Engineer: The target is 30S ribosomal protein S6 from Candidatus Nasuia deltocephalinicola: MFKIYDLIIIYKFRKKYNFFNFILFLKNIIIYNNCIILNIENWGVLPFYYKIKGFKKGLFLLLKLKIDFSFLKILINYLKSNIFILRYFLTKIKKINYFINFFCLKKIKKKNVVKK

The starting binder is a nanobody, numbered sequentially along its chain: EVQLVESGGGLVQPGGSLRLSCAASGRSLAFSISAWYRQAPGKGRELVAGIGYDGSTKYADSVKGRFTISRDNAKNTLYLQMNSLRPEDTAVYYCVAKQASPDDDPFDFSDDNDYWGQGTLVTVSS

Predicted structure:
Amino acid sequence: MFKIYDLIIIYKFRKKYNFFNFILFLKNIIIYNNCIILNIENWGVLPFYYKIKGFKKGLFLLLKLKIDFSFLKILINYLKSNIFILRYFLTKIKKINYFINFFCLKKIKKKNVVKK
Amino acid sequence: EVQLVESGGGLVQPGGSLRLSCAASGRSLAFSISAWYRQAPGKGRELVAGIGYDGSTKYADSVKGRFTISRDNAKNTLYLQMNSLRPEDTAVYYCVAKQASPDDDPFDFSDDNDYWGQGTLVTVSS
Repeated sequence: MFKIYDLIIIYKFRKKYNFFNFILFLKNIIIYNNCIILNIENWGVLPFYYKIKGFKKGLFLLLKLKIDFSFLKILINYLKSNIFILRYFLTKIKKINYFINFFCLKKIKKKNVVKK
Repeated sequence: EVQLVESGGGLVQPGGSLRLSCAASGRSLAFSISAWYRQAPGKGRELVAGIGYDGSTKYADSVKGRFTISRDNAKNTLYLQMNSLRPEDTAVYYCVAKQASPDDDPFDFSDDNDYWGQGTLVTVSS
């Protein structure tokens, strides 16, 4: 059964190298497994309220997915095992700003939503 | 712990068919690059067929048109359908996988982080 989820991924900050490739990689896998990406938002580099795995900032990716539970479990297990992913959150869209405010040091002065 | 277990090998006559299976546990193949390698007696390991995370495939020239690689991500299983078998296809066949990286070549299995099965013997003989 397919349901709609909001997924936030916080990726290790590496200068511009490879974050776009990660987004494309994830997109291709989700589509290949018969799931639907309703929205992708690249929020860019945001500072953390406290260090996460030794990092003071990270790259934020927001995905709205229509996904079945069996593949969602597979996706979450991948996110858990990927050493370049600092954190992830699976949530409803209306709660997402609450999570960002809770984890970021201060209001995001530069909210870079990459729209394509 | 990642484990790959091959099955389906055996003795078959020239022109025959076999289907190899590789059951994966501990990690999903959906986020992996997977392949079949083989090693004949006295030879090095060679790539037979590979399949990327996006479903793209690559075949050794010696097996094109005869072998088909596939992956069932729901069953976490990699397959190799081998048709029109020849005595030259006699080898131990290995399932290999690695976690796909957006930055790596999709079919490069030279890294020490690759996971290999124990192998299954295919013998093509009269």

Analyst: All structures and all effects of sequence changes here are inferred from computer predictions, not measured.

Engineer: Would the p.Ser28Thr/p.Asp54His variant hurt the binder's grip on the target?

Analyst: Yes, it is predicted to weaken binding. In the starting design, our parent, Ser28 in CDR1 rests against target Ile74, while Asp54 in CDR2 grazes target Asn28 and Tyr32. Both replacements add bulk, which may fit poorly, but the variant cannot be placed reliably and neither can be singled out. The parent stays.

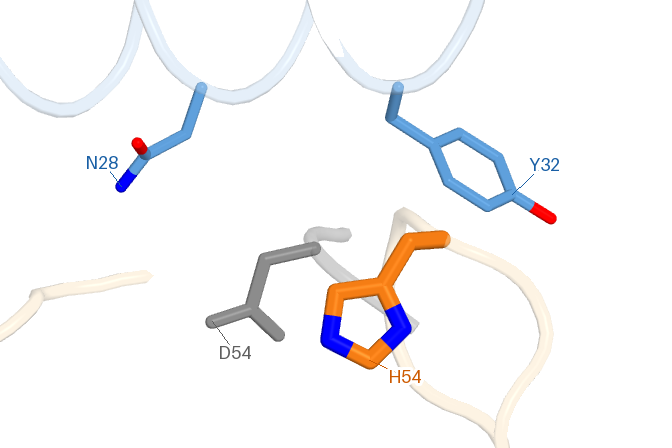
Binder p.Asp54His near target Asn28 and Tyr32, with the old side chain gray, the new one orange and target residues blue. The close-ups each come from a single predicted structure, whose polar contacts are dashed; the text goes by what most predictions agree on, which may be fewer bonds.

Engineer: Does p.Phe31Trp strengthen binding to the target?

Analyst: No, predicted binding gets weaker. The parent's Phe31, in CDR1, nestles among target Phe25, Ile29, Phe71, Ile74, Leu75 and Tyr78, a hydrophobic patch of helical residues. With tryptophan, no dependable binding arrangement emerges. It is also aromatic, so its larger size or polar ring nitrogen may be the difficulty. Phenylalanine stays.

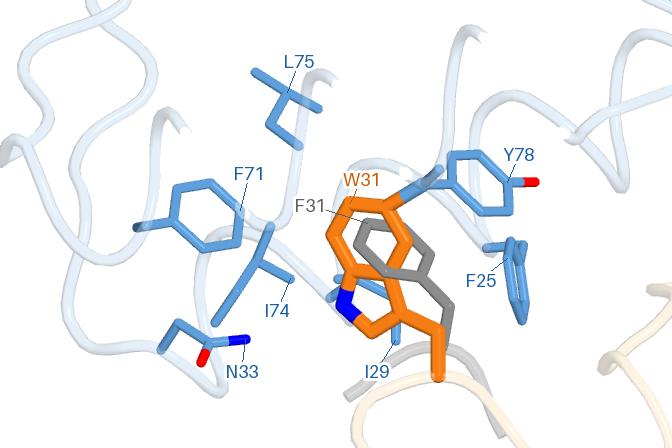
Binder p.Phe31Trp with target residues including Phe25, Ile29, Phe71 and Tyr78.

Engineer: Is p.Ser28Gln/p.Ser101Ile harmful or helpful to the complex?

Analyst: Harmful, by prediction, so both are dropped. A longer polar side chain replaces the serine against target Ile74, and a branched hydrophobic one replaces the CDR3 serine that skims target Phe25. Crowding is possible at either site, but the variant's position is too uncertain to tell.

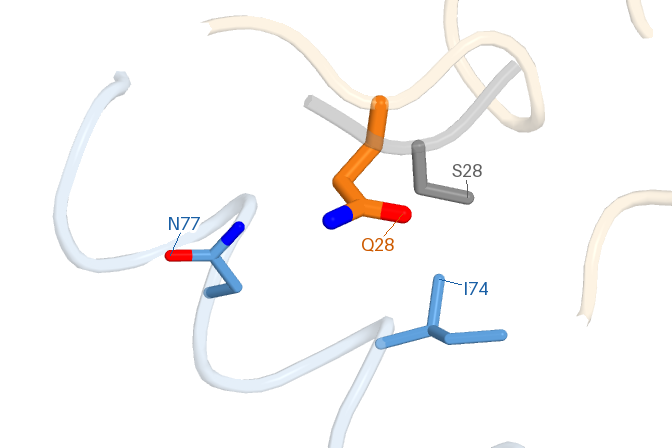
Binder p.Ser28Gln with target Ile74 and Asn77.

Engineer: True or false: compared with the parent, p.Ser101Asp/p.Asp105Tyr changes binding very little.

Analyst: False; predicted binding improves, and this becomes the parent. Neither new CDR3 residue holds a steady target contact, and position 101 gives up its faint touch on target Phe25. Elsewhere, binder Asp103 gains hydrogen bonds to target Tyr17 and Asn21, while binder Gln99 eases off target Tyr78. The pair may reshape the loop so that the aspartate between them reaches its partners, though neither replacement can be credited alone.

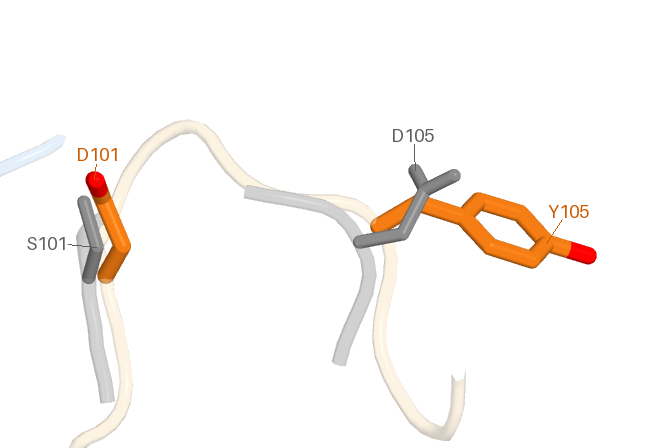
Binder p.Ser101Asp/p.Asp105Tyr, with no target residue close enough to draw.

Engineer: Where does p.Asp54Asn/p.Gln99Leu land relative to this new parent?

Analyst: Below it in the predictions, so it is set aside. Binder Asn54 brushes target Asn28 and Tyr32 as the aspartate did. Leu99 in CDR3 settles against target Tyr78, which the glutamine only grazed, and binder Tyr53 gains packing against target Asn28. These contacts don't explain the decline, and they show that extra packing need not mean a better design.

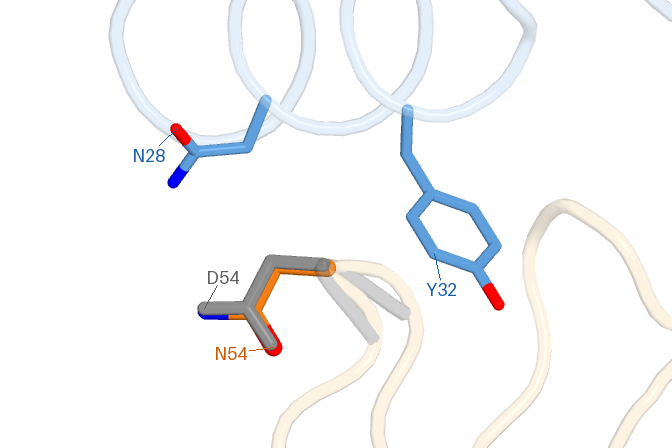
Binder p.Asp54Asn with target Asn28 and Tyr32.

Engineer: Would p.Asp54Asn/p.Asp103Tyr loosen the binder's hold?

Analyst: Yes, modelled binding is far weaker, and the parent stands. Its Asp103 lies against Tyr17 in a target loop and hydrogen-bonds to both that residue and target Asn21. A bulky, neutral tyrosine probably cannot reproduce the bonding geometry of a compact carboxylate. However, the variant has no trustworthy placement, and the replacement at the lightly touching position 54 may contribute.

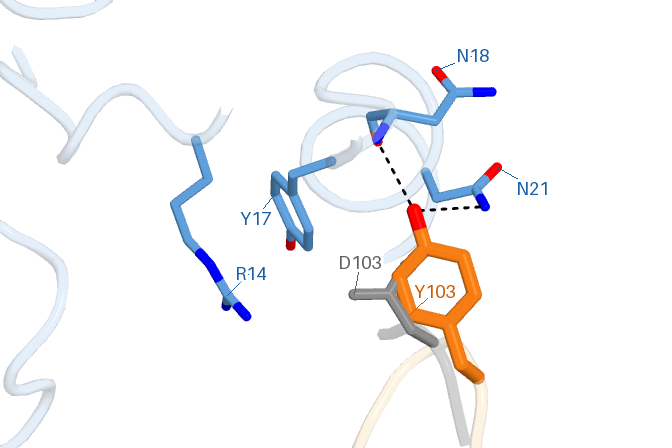
Binder p.Asp103Tyr with target Arg14, Tyr17, Asn18 and Asn21.

Engineer: Does p.Pro102Leu/p.Asp103Leu make binding stronger?

Analyst: No, it is expected to get much weaker, so neither is kept. In the parent's CDR3, Pro102 sits against target Phe22 and Phe25, next to the hydrogen-bonding Asp103. Where the leucines would sit is unclear. They remove both proline's backbone constraint and aspartate's hydrogen-bond acceptors, losses that added hydrophobic surface apparently cannot offset.

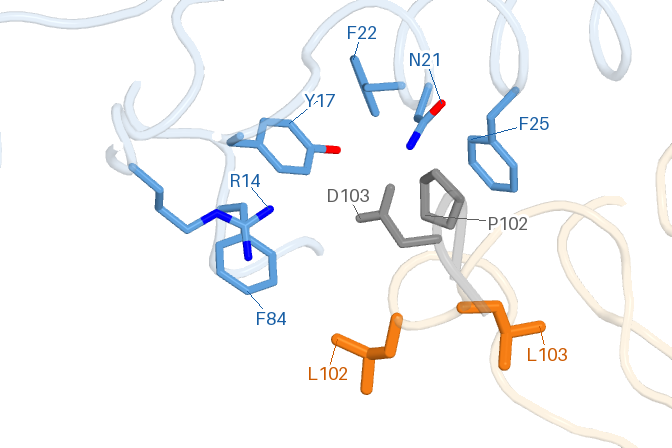
Binder p.Pro102Leu/p.Asp103Leu laid onto the parent's pose, with target residues including Tyr17, Asn21, Phe22 and Phe25.

Engineer: Is p.Asp114Ala harmful or helpful to the complex?

Analyst: Helpful, according to the prediction, and it joins the parent. This CDR3 position makes no lasting target contact as either aspartate or alanine, so direct contacts don't explain the gain. Removing the charge might alter how the loop sits.

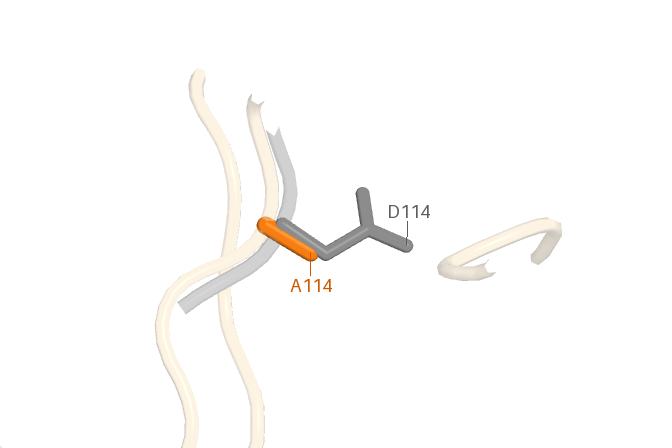
Binder p.Asp114Ala, with no target residue within drawing range.

Engineer: True or false: p.Tyr53Phe/p.Tyr105Asp makes little difference to binding.

Analyst: False; computed binding deteriorates sharply, and both tyrosines stay. In CDR2, Phe53 still leans on target Phe25 and Ile29, but lacks the hydroxyl. Returning binder position 105 to aspartate removes a light touch that Tyr105 makes on target Asn21 in this parent. It also puts another negative charge near binder Asp101 and Asp103, which might disturb the loop. This round cannot separate the two replacements.

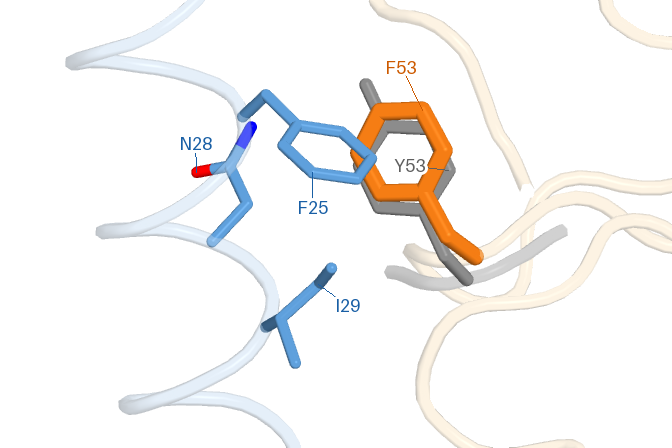
Binder p.Tyr53Phe with target Phe25, Asn28 and Ile29.

Engineer: Where does p.Ile33Thr land relative to the parent?

Analyst: Far below it in predicted binding, so isoleucine stays. Neither side chain at this CDR1 position steadily engages the target, leaving the drop unexplained by contacts. Isoleucine may support the binding loops in a way the smaller, more polar threonine cannot.

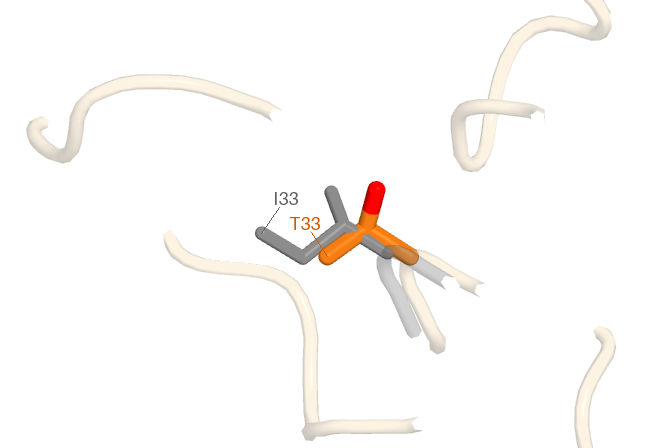
Binder p.Ile33Thr, with no target residue near enough to show.

Engineer: Would p.Gly52Thr/p.Asp54Asn hurt the binder's grip?

Analyst: Yes, the predicted grip weakens greatly, and the pair is discarded. Binder position 52 has no steady target contact before or after, and position 54 keeps its glancing contact with target Asn28 and Tyr32, so the contacts offer no explanation. A branched residue in place of glycine might strain CDR2. Asn54 has also appeared in other losing variants, but never alone.

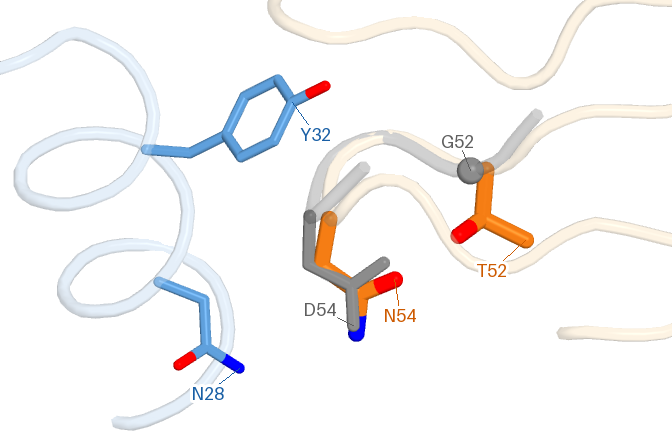
Binder p.Gly52Thr/p.Asp54Asn with target Asn28 and Tyr32.

Engineer: Does p.Ser28Ile/p.Phe31Asn strengthen binding?

Analyst: No, modelled binding falls steeply, and the parent is unchanged. Its Ser28 meets target Ile74, and its Phe31 covers the hydrophobic patch, which here includes target Leu26. The variant finds no convincing position. A small polar amide is probably a poor substitute for the ring, and the greasier residue at 28 either fails to compensate or adds harm.

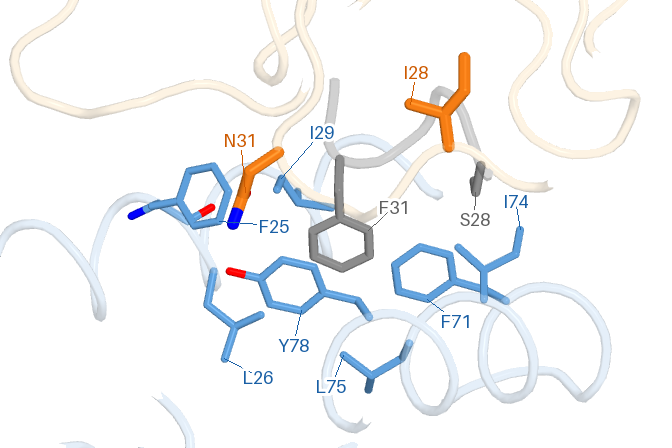
Binder p.Ser28Ile/p.Phe31Asn laid onto the parent's pose, with target residues including Phe25, Leu26, Ile74 and Tyr78.

Engineer: Is p.Ala30Tyr/p.Phe31Leu harmful or helpful?

Analyst: Very harmful in the prediction, so neither carries forward. The parent's Ala30, in CDR1, lightly touches target Ile29, Asn33 and Ile74, where tyrosine may lack room. Leucine keeps position 31 hydrophobic but gives up the flat aromatic face. Shape may therefore matter as well as greasiness, although the new contacts are uncertain and either replacement could be responsible.

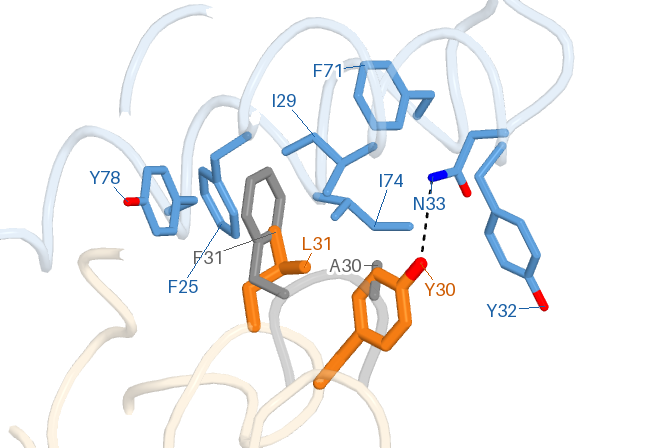
Binder p.Ala30Tyr/p.Phe31Leu with target residues including Phe25, Ile29, Asn33 and Ile74.

Engineer: True or false: compared with the parent, p.Gln99Leu/p.Asp103Tyr changes binding very little.

Analyst: False; predicted binding deteriorates badly, and the parent remains. Its Gln99 only skims target Tyr78 and Ser81, whereas Asp103 supplies the hydrogen bonds to target Tyr17 and Asn21. The variant cannot be positioned with confidence. That holds for each variant lacking Asp103, which suggests those bonds matter, though each carries a second replacement.

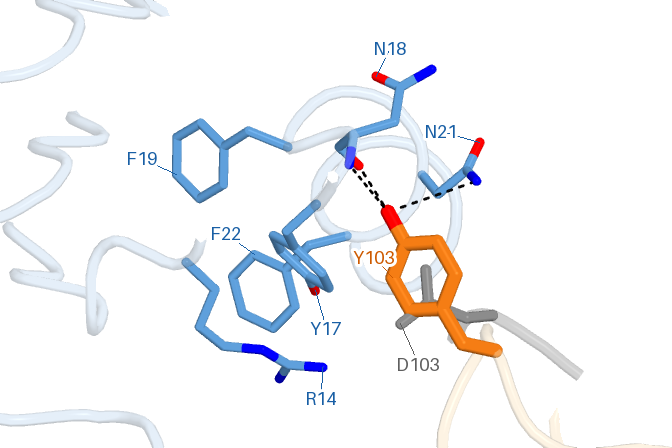
Binder p.Asp103Tyr with target residues including Tyr17, Asn21 and Phe22.

Engineer: Where does p.Gly55Ser/p.Pro102Asp land against the parent?

Analyst: Far below it, as computed, so it is dropped. Gly55 in the parent's CDR2 just reaches target Tyr32, and Pro102 lies against target Phe22 and Phe25. No reliable new contacts can be read. A charge beside those rings would probably be costly to shield from water, and serine may restrict a backbone shape that glycine allows.

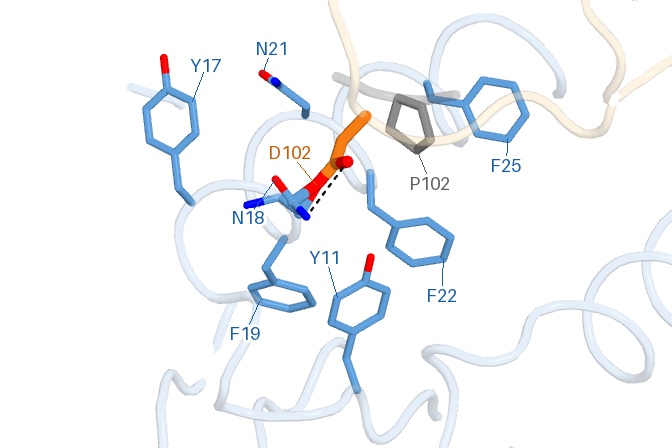
Binder p.Pro102Asp with target residues including Asn21, Phe22 and Phe25.

Engineer: Would p.Ala30Arg/p.Gly55Asp hurt the binder's hold?

Analyst: Yes, binding is expected to weaken severely, and neither is retained. Two tiny binder residues become larger and charged: Ala30 beside target Ile29, Asn33 and Ile74, and Gly55 beside target Tyr32. The variant's placement is unresolved, but the parent's light contacts may mark spots with little room to spare.

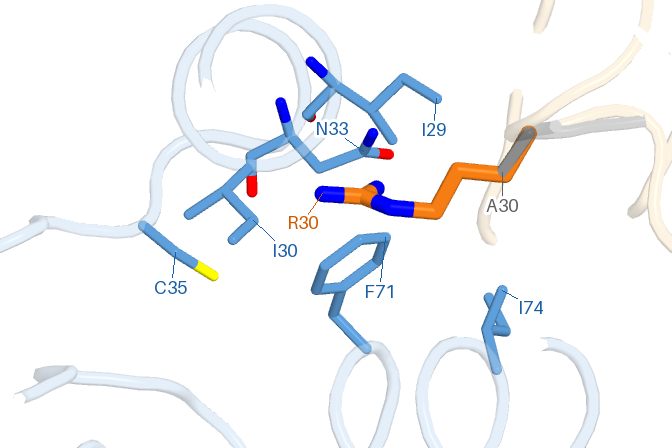
Binder p.Ala30Arg laid onto the parent's pose, with target residues including Ile29, Asn33 and Ile74.

Engineer: Does p.Gly55Arg alone strengthen binding?

Analyst: No, predicted binding gets much weaker, so glycine stays. Its slight contact with target Tyr32 gives way to a complex with no well-defined arrangement. This round isolates position 55. Since the serine and aspartate variants also fare badly, a need for glycine's size or backbone freedom seems likelier than a problem with one particular charge.

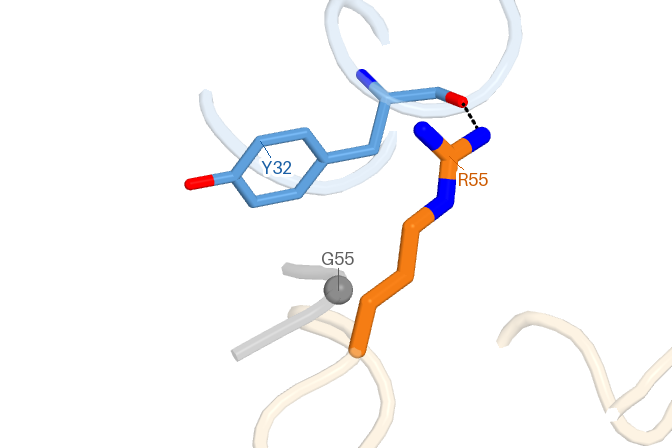
Binder p.Gly55Arg with target Tyr32.

Engineer: Is p.Ser56Lys/p.Pro106Ser harmful or helpful to the complex?

Analyst: Helpful, by prediction, and it becomes the parent. Neither position 56 in CDR2 nor 106 in CDR3 contacts the target consistently, before or after, so contacts don't account for the gain. The added positive charge or a less constrained CDR3 might help indirectly.

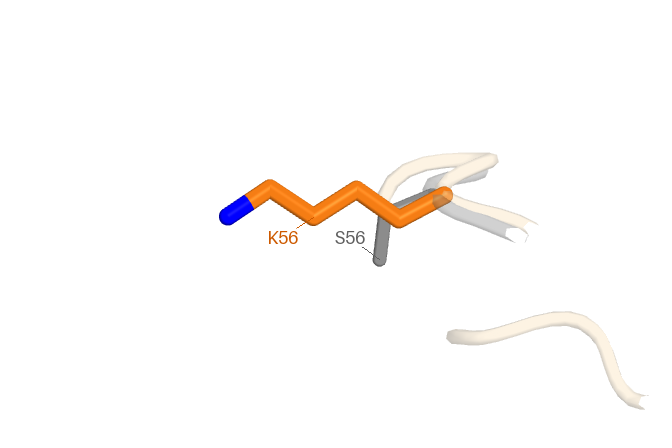
Binder p.Ser56Lys/p.Pro106Ser, with no target residue close enough to draw.

Engineer: Which design is best overall?

Analyst: The one carrying p.Ser56Lys/p.Ser101Asp/p.Asp105Tyr/p.Pro106Ser/p.Asp114Ala. It is predicted to be far better than the start, with a confidently modelled interface. Its sequence is: EVQLVESGGGLVQPGGSLRLSCAASGRSLAFSISAWYRQAPGKGRELVAGIGYDGKTKYADSVKGRFTISRDNAKNTLYLQMNSLRPEDTAVYYCVAKQADPDDYSFDFSDDNAYWGQGTLVTVSS

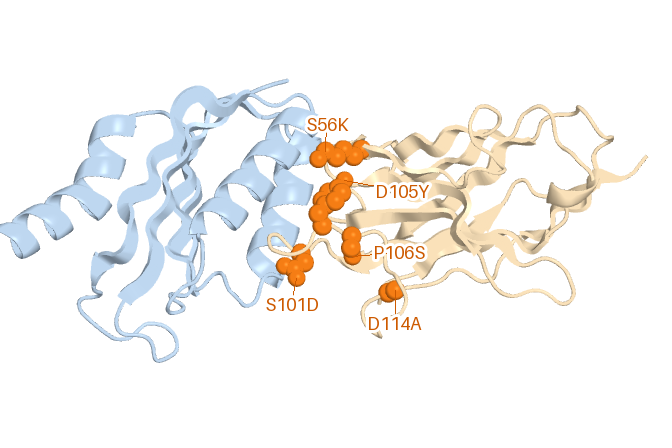
The whole final complex, with the target pale blue, the binder pale orange and side chains that differ from the start as orange spheres.

Engineer: What does this target want from a binder?

Analyst: The predictions favor a closely fitted hydrophobic center flanked by hydrogen bonds. On the binder, that means phenylalanine at 31 against target Phe25, Ile29, Phe71, Ile74, Leu75 and Tyr78, plus the Tyr53 ring against target Phe25 and Ile29. The binder's compact, nonpolar Ala100 and Pro102 also meet target Phe25, with Pro102 reaching target Phe22. For hydrogen bonds, binder Asp103 pairs with target Tyr17 and Asn21, and framework Asn73 with target Asn33. Binder Ala100 and Asn73 are never varied, so their alternatives are unknown.

The predictions also favor keeping binder Ile33 and Gly55 and, less certainly, small residues at 28, 30 and 52. They disfavor a larger ring at 31 and, from paired replacements only, a nonaromatic residue there, asparagine at 54, leucine at 99, or the loss of Pro102 or Asp103. Every predicted gain comes from loop positions with little or no direct target contact, so the favored approach is to preserve the contacting side chains and vary the loops around them.